Antibody Fv variants against a Catenovulum UPF0033 domain-containing protein

The target, a UPF0033 domain-containing protein from Catenovulum: MRFSLDSTGQMCPMPLLNLKLLLKNCKTGDTIEQSITDKTSLKDIPAWLENKGHQVEIIEKSDGTYLIKSLIL

The starting Fv, with heavy (HC) and light (LC) chains each numbered sequentially: VH: EVQLVESGGDLVKPGGSLKLSCAASGFTFSSLSMSWVRQTPDKRLEWVATIYVVGGSAYYPDSVKGRFTISRDNAKNTLYLQMSSLKSEDSAMYYCARLGAEKNGEEGYWGQGTLVTVSA VL: DIVMTQSPSSLTVTAGEKVTMSCTSSQSLLLALLFADDVTWYQQKPGQPPKVLIYWLSNRYSGVPDRFTGSGSGTDFTLTISSVQAEDLAVYYCQNIPGATVTFGGGTKLELK

Predicted starting complex, target first:
């Protein structure tokens, strides 16, 4: 299943907290696309997802926001 | 089968430098974060460094920041730890490790270690 | 930074006894909500590197006997061995990954009488 999470305008640690809450309902094979503007979250969220064994990709959008795409493993 | 083999541990004097290597096989090395963890003579485990894939970031505890540099060569499936300004408290068994947990992981995400002794 | 305090530092028990050891994080309240489930327990037998027993707070790694149970919430975590066997003699470590950094507990040594 594909999930979207809009964390634009939120500051650390709120994007990560909301991601963790969503992740509790995810299964192997699900994907999450999270929108981020906070630079601290942009650094910490991919690191945390990697430590959990998930695949992660960062995409910079033209409007200066970032999309963190994850595949839940 | 996952294998991590550390090398480069040696006896060095305080203030010296040393570069550790870890040869990796049995998994897609370039797609995973990698870490160094050391075990001191009193058997305590101390995290030393992690290098992440996404974002290209390396992280260190304050005890080694500025003195140690983690790096990787994905073409050679090799992780490195460059150590400088070594102190006696850096004496430990240094492990190469995959610290992330996988749902269906196999045993042995840590290598056997390489011994570093810093002594005058 | 965050400290993981592990207790007791050693245990001596009789085979078949139930054993509980604990690990406490120094995280602030907010960080505890974020990282409480990022706990890993390791077993290290003499002469060997550590091996994962429990990941994500309470999940057993493949091949880990069901006598090993991880649990906890907030800043307080436990590893329980329901009936200790001779092969369980080891040092046990907890680990937390608060964000991008890693912290280990000081270890609990398990011995048989």
């Amino acid at each position: 299943m594909r999930f979207s999470l809009d964390s634009t305008g939120q500051m650390c640690p709120m994007p990560l907290l909301n991601l963790k809450l969503l992740l509790k309902n995810c299964k192997t094979g699900d994907t999450i696309e999270q929108s981020i503007t906070d630079k601290t979250s942009l650094k910490d969220i991919p690191a945390w997802l990697e430590n959990k064994g998930h695949q992660v990709e960062i995409i910079e959008k033209s409007d200066g926001t970032y999309l963190i795409k994850s595949l839940i493993l | 089968e996952v294998q991590l083999v550390e090398s480069g541990g040696d006896l060095v004097k305080p203030g010296g430098s040393l570069k550790l290597s870890c040869a990796a096989s049995g998994f897609t090395f370039s797609s995973l974060s990698m870490s160094w963890v050391r075990q001191t003579p009193d058997k305590r485990l101390e995290w030393v460094a992690t290098i992440y894939v996404v974002g290209g970031s390396a992280y260190y505890p304050d005890s080694v920041k500025g003195r140690f540099t983690i790096s990787r060569d994905n073409a050679k499936n090799t992780l490195y730890l460059q150590m400088s300004s070594l102190k006696s408290e850096d004496s430990a068994m240094y492990y190469c490790a995959r610290l992330g947990a996988e749902k269906n992981g196999e045993e042995g995400y840590w290598g056997q270690g390489t011994l570093v002794t810093v002594s005058a | 930074d965050i400290v993981m305090t592990q207790s007791p530092s050693s245990l001596t028990v009789t085979a078949g006894e139930k054993v509980t050891m604990s690990c406490t994080s120094s995280q602030s309240l907010l960080l505890a909500l974020l990282f409480a489930d990022d706990v890993t327990w390791y077993q290290q037998k003499p002469g060997q590197p550590p091996k994962v027993l429990i990941y994500w707070l309470s999940n057993r790694y493949s091949g880990v006997p069901d006598r090993f149970t991880g649990s906890g919430s907030g800043t307080d975590f436990t590893l329980t061995i329901s009936s200790v066997q001779a092969e369980d003699l080891a040092v046990y470590y907890c680990q937390n990954i608060p964000g991008a950094t890693v912290t280990f507990g000081g270890g609990t040594k398990l011995e048989l009488k």

Nothing was measured at the bench; all structures and effects on binding are computed predictions.

1. HC S57A + HC G100F + LC I97V lowered predicted affinity. The changes removed a hydroxyl from CDR-H2, put a large ring in place of a flexible glycine in CDR-H3 and shortened a CDR-L3 side chain. Neither this variant nor the starting Fv could be placed reliably on the target, so contacts offered no explanation. The start remained the working design.

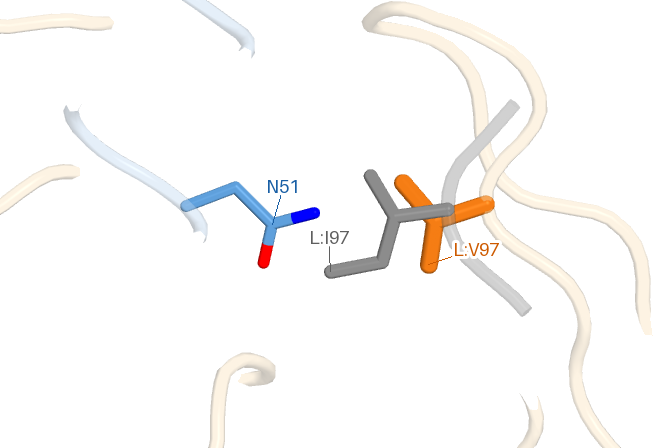
LC I97V near target N51, with the old side chain in gray, the new one in orange and target residues in blue. Each close-up shows one of several predicted models, with close polar atoms joined by dashes; only those that persist from model to model count as bonds in the text.

2. With HC S33K + HC Y59N + LC D37Y, predicted binding was weaker. CDR-H1 gained a long cation, CDR-H2 lost an aromatic ring and CDR-L1 traded an acid for a tyrosine. The binding mode stayed uncertain, and the loss could not be traced to any one change.

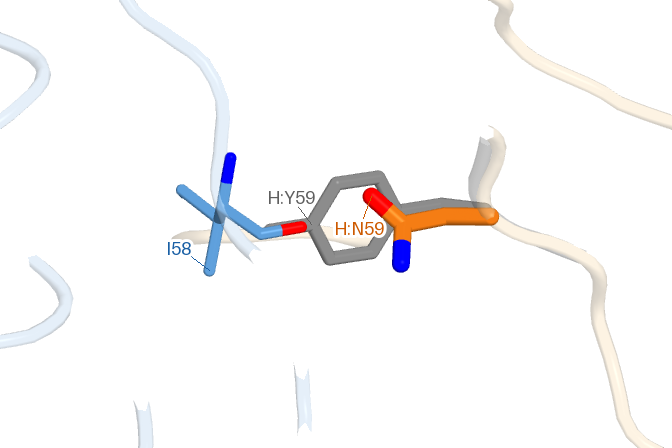
HC Y59N near target I58, with the old binder laid onto the new pose.

3. HC Y59M + LC L34F left predicted affinity essentially unchanged. Both kept hydrophobic character, one replacing a ring with a flexible chain and the other adding a ring. There was still no dependable complex to interpret, and neither change was kept.

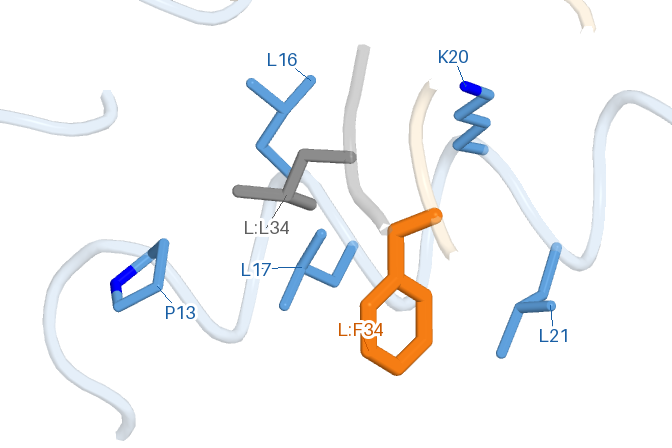
LC L34F with target P13, L16, L17, K20 and L21.

4. For HC V53H + HC G100V, predicted binding was stronger, and the complex now had a well-defined pose. HC H53, in CDR-H2, made a backbone hydrogen bond to target E50, while HC V100, in CDR-H3, lay against N51 on the same target helix. A backbone bond need not depend on histidine, whereas valine offered a packing surface that glycine lacked and may have stiffened its loop. Their contributions could not be separated, and both entered the working design.

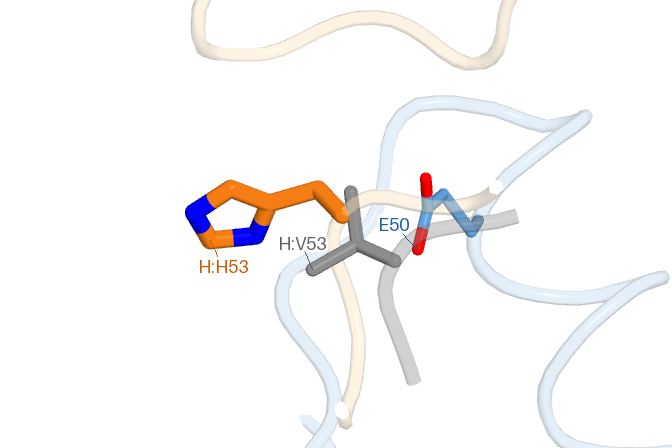
HC V53H beside target E50.

5. HC H53N + HC A101Y + LC L34W gave much lower predicted affinity. In the working design, LC L34 of CDR-L1 rested on target L16, L17 and K20 and made a backbone hydrogen bond to K20. HC H53 bonded to target E50, and HC A101 had no consistent contact. The variant lost the defined pose. Tryptophan may have been too bulky against the target helix, though the other changes could also have contributed.

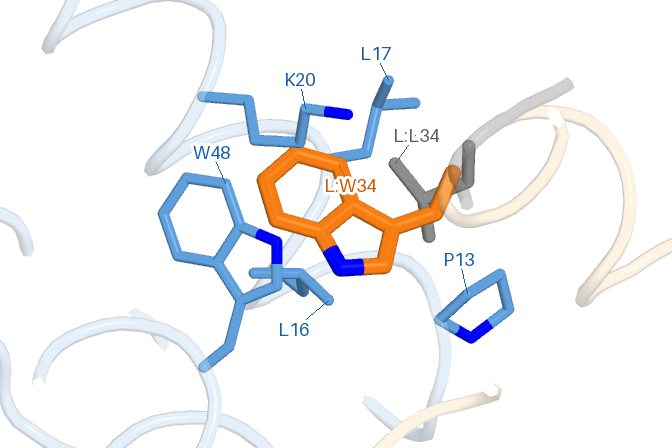
LC L34W with target P13, L16, L17, K20 and W48, the variant laid onto the earlier design's pose.

6. Predicted binding was far weaker with HC S33R + HC Y59E. HC S33 had hydrogen-bonded to target N51, a short-range contact that arginine would probably overshoot. HC Y59 had packed against target K43. Glutamate might in principle pair with that lysine, but it gave up the ring's broad surface, and the model found no convincing placement for the variant.

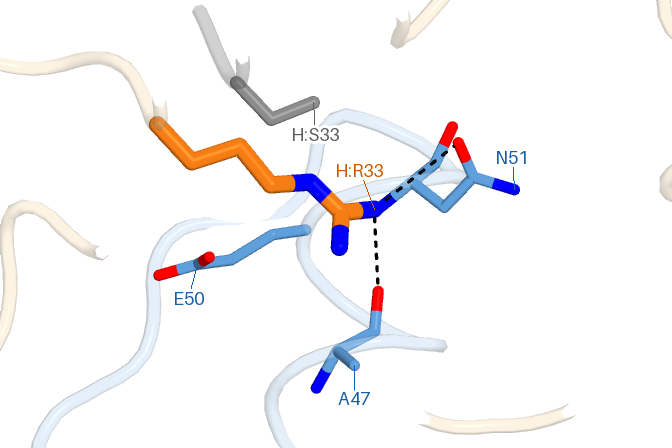
HC S33R with target A47, E50 and N51.

7. HC H53N + LC L34W + LC D37Y also cut predicted affinity sharply, leaving the pose unresolved. LC D37 had only grazed target K20 and K52, but tyrosine removed a negative charge near both lysines. The other two changes recurred from variant 5, again altering residues that met target E50 and the L16 helix. That shared pair was a reasonable suspect, although neither member was tested alone.

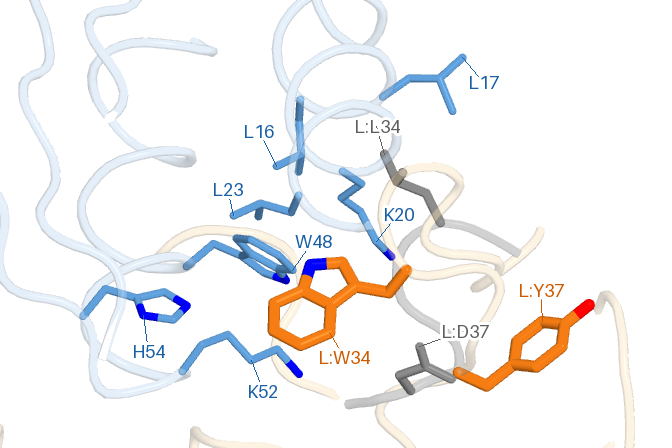
LC L34W + LC D37Y with target L16, L17, K20, L23, W48, K52 and H54, the variant laid onto the earlier design's pose.

8. LC L30F + LC I97A made predicted binding much weaker. LC L30 had sat against P13 in a target loop, and LC I97 had just brushed target N51. With one enlarged and the other trimmed, the Fv no longer docked reliably. Phenylalanine may have fitted the proline less well, or the isoleucine may have supported CDR-L3 more than its slight contact suggested.

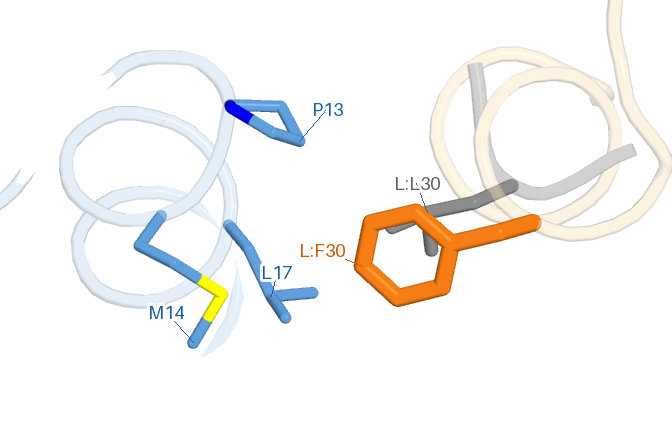
LC L30F with target P13, M14 and L17.

9. After HC L32I + HC Y52R, predicted affinity was far lower. HC L32 had been marginal to the interface, near target E50. HC Y52 had been central, covering target A47, E50 and N51 and hydrogen-bonding to N51. No clear pose survived. Losing the tyrosine seemed the likelier cause, since arginine, despite the nearby acid, would struggle to reproduce its rigid fit along the helix.

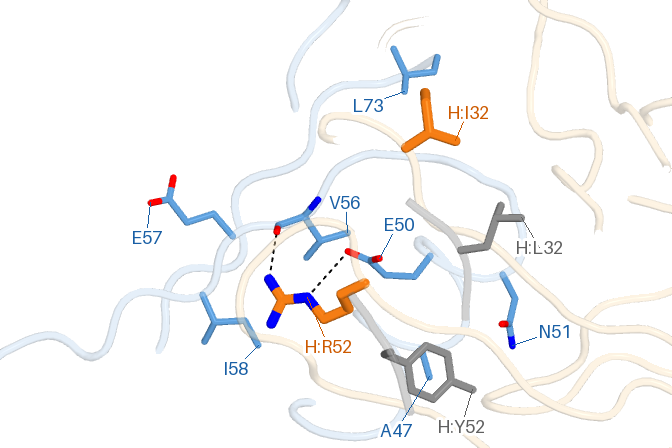
HC L32I + HC Y52R with target A47, E50, N51, V56, E57, I58 and L73.

10. HC Y52R + HC V54R + LC L30V likewise weakened predicted binding greatly. HC V54 had nestled among target P46, E50, V56 and I58, where helix meets strand, with a backbone hydrogen bond to E50. Arginine there would push a long, charged group into a mostly nonpolar patch. The variant also lost the HC Y52 ring and shortened the leucine on target P13, so its uncertain docking had several possible causes.

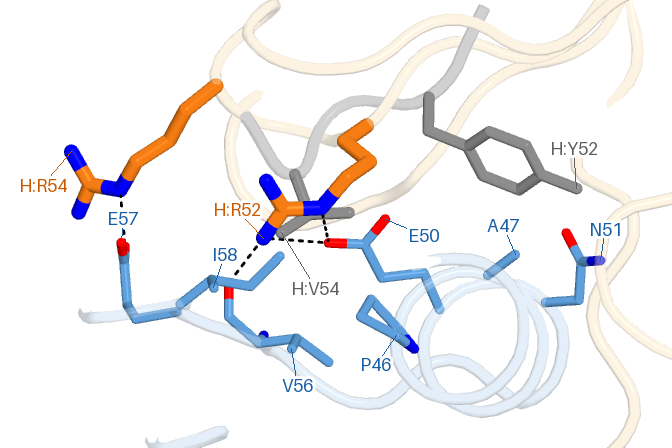
HC Y52R + HC V54R with target P46, A47, E50, N51, V56, E57 and I58.

11. Predicted affinity was lower for LC L34G + LC F35M + LC W56Q. Glycine removed the side chain that had covered target L16, L17 and K20, and methionine replaced a ring lying against target L16 and W48. LC W56, in CDR-L2, had made only glancing contact with target K52. The pose became unreliable, plausibly because CDR-L1 had less hydrophobic surface to offer.

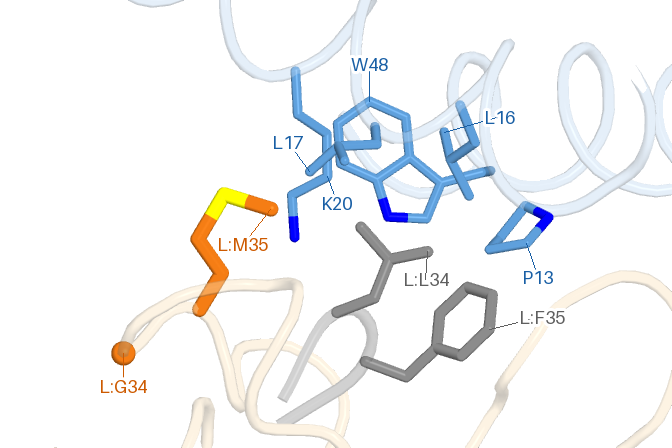
LC L34G + LC F35M with target P13, L16, L17, K20 and W48, the variant laid onto the earlier design's pose.

12. HC L99A + LC F35Y resulted in weaker predicted binding. Tyrosine retained the ring that had met target L16 and W48, adding only a hydroxyl, and HC L99 had no persistent target contact. The old contacts therefore did little to explain why the pose dissolved. One possibility was that the leucine supported CDR-H3 from within the Fv.

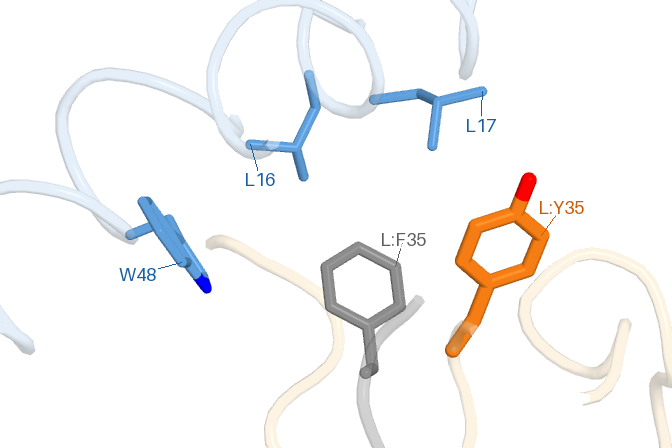
LC F35Y with target L16, L17 and W48, the variant laid onto the earlier design's pose.

13. With HC Y52H + LC L34V, predicted affinity was much lower and the placement ambiguous. Histidine kept a ring but lacked tyrosine's reach along target A47, E50 and N51. Valine stayed aliphatic but was shorter than the leucine on target L16, L17 and K20. Similar chemistry was apparently insufficient at one or both sites.

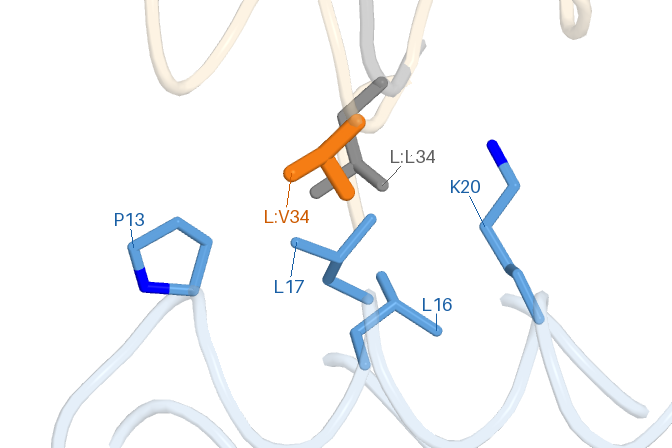
LC L34V with target P13, L16, L17 and K20.

14. HC H53V + HC G56L + LC F35Y gave much higher predicted affinity. The restored HC V53 kept the backbone hydrogen bond to target E50 and added packing against it, while neighboring HC V54 lost its packing on that residue. LC Y35 lay against target L16 and W48 as phenylalanine had, which cast suspicion on HC L99A in variant 12. HC L56, like the glycine before it, made no lasting contact, so any benefit was probably indirect. These modest shifts did not fully explain the gain or single out its source. All three changes joined HC V100 in the working design.

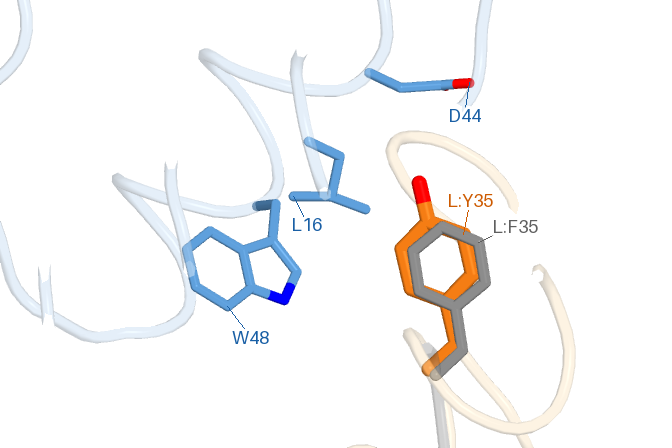
LC F35Y with target L16, D44 and W48.

15. Predicted binding was much weaker for HC Y52S + LC D37Y. Serine kept a hydroxyl, but without the ring it was unlikely to span target A47, E50 and N51 or reproduce the hydrogen bond. LC D37Y again removed an acid from the edge of target K20 and K52. The model could not settle on a pose.

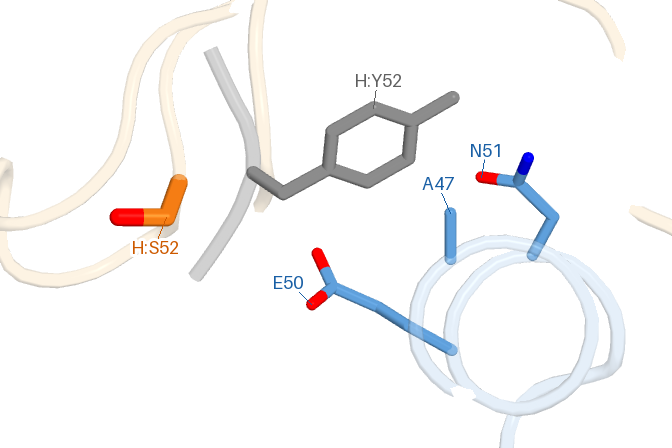
HC Y52S with target A47, E50 and N51, the variant laid onto the earlier design's pose.

16. HC Y59K + HC V100T + LC Y35I brought a large fall in predicted affinity, and the docking became uncertain. Lysine put a like charge where tyrosine had met target K43, threonine made the valine's contact surface for target N51 more polar, and isoleucine removed the ring from target L16 and W48. Any of these could have been costly.

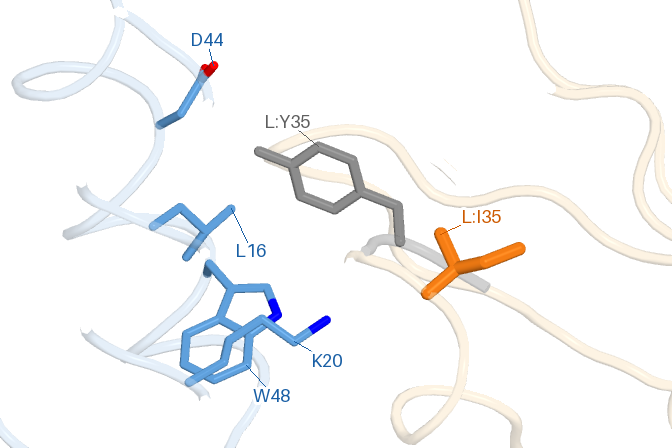
LC Y35I with target L16, K20, D44 and W48.

17. HC Y52E + HC Y59D left predicted binding far weaker, with no trustworthy pose. The tyrosines had lain along one target helix, HC Y59 at K43 and HC Y52 at A47, E50 and N51. Glutamate may have been repelled by target E50, and any attraction between aspartate and target K43 evidently did not make up for the losses.

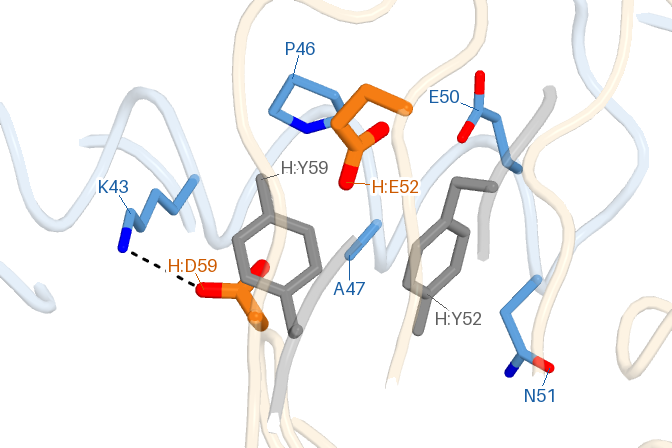
HC Y52E + HC Y59D with target K43, P46, A47, E50 and N51.

Variant 14 was the best overall, with much stronger predicted binding than the start and a confidently modelled interface. Its net changes were HC G56L + HC G100V + LC F35Y.

Its sequence: VH: EVQLVESGGDLVKPGGSLKLSCAASGFTFSSLSMSWVRQTPDKRLEWVATIYVVGLSAYYPDSVKGRFTISRDNAKNTLYLQMSSLKSEDSAMYYCARLVAEKNGEEGYWGQGTLVTVSA VL: DIVMTQSPSSLTVTAGEKVTMSCTSSQSLLLALLYADDVTWYQQKPGQPPKVLIYWLSNRYSGVPDRFTGSGSGTDFTLTISSVQAEDLAVYYCQNIPGATVTFGGGTKLELK

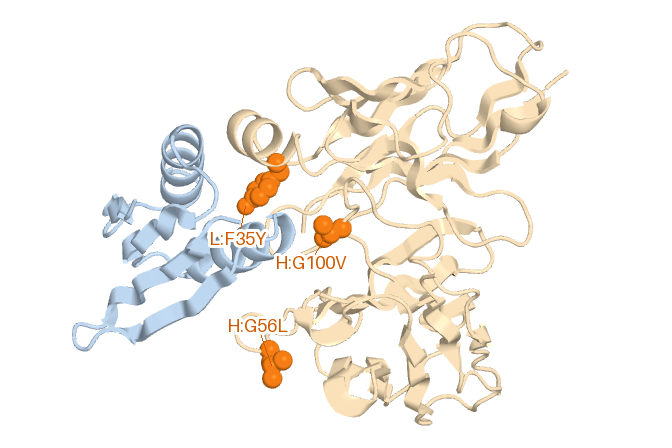
The final complex, with the target in pale blue, the binder in pale orange and side chains that differ from the start as orange spheres.

The predictions favored a binder that covered the target's K43–K52 helical segment with rings and compact side chains. On the heavy chain, that meant tyrosine at 52 over target A47, E50 and N51, and tyrosine at 59 against K43. HC S33 supplied a short hydrogen bond to target N51, with HC V100 packed against the same residue. Valines at HC 53 and 54 made backbone bonds to target E50, and HC V54 reached the nonpolar P46, V56 and I58.

On the light chain, the model favored leucines at 30, 31 and 34 around target P13, with LC L34 extending to L16 and L17 and making a backbone bond to K20. An aromatic ring suited LC 35, against target L16 and W48. LC D38 hydrogen-bonded to target W48 and formed a salt bridge with K52, and LC A100 made a backbone bond to target D44, though neither these nor LC L31 were varied.

The predictions argued against replacing HC Y52, placing charges at HC 33, 54 or 59, resizing LC L30 or L34 in the docked design, and removing the LC 35 ring. Because changes always came in groups, each of these preferences remained an inference.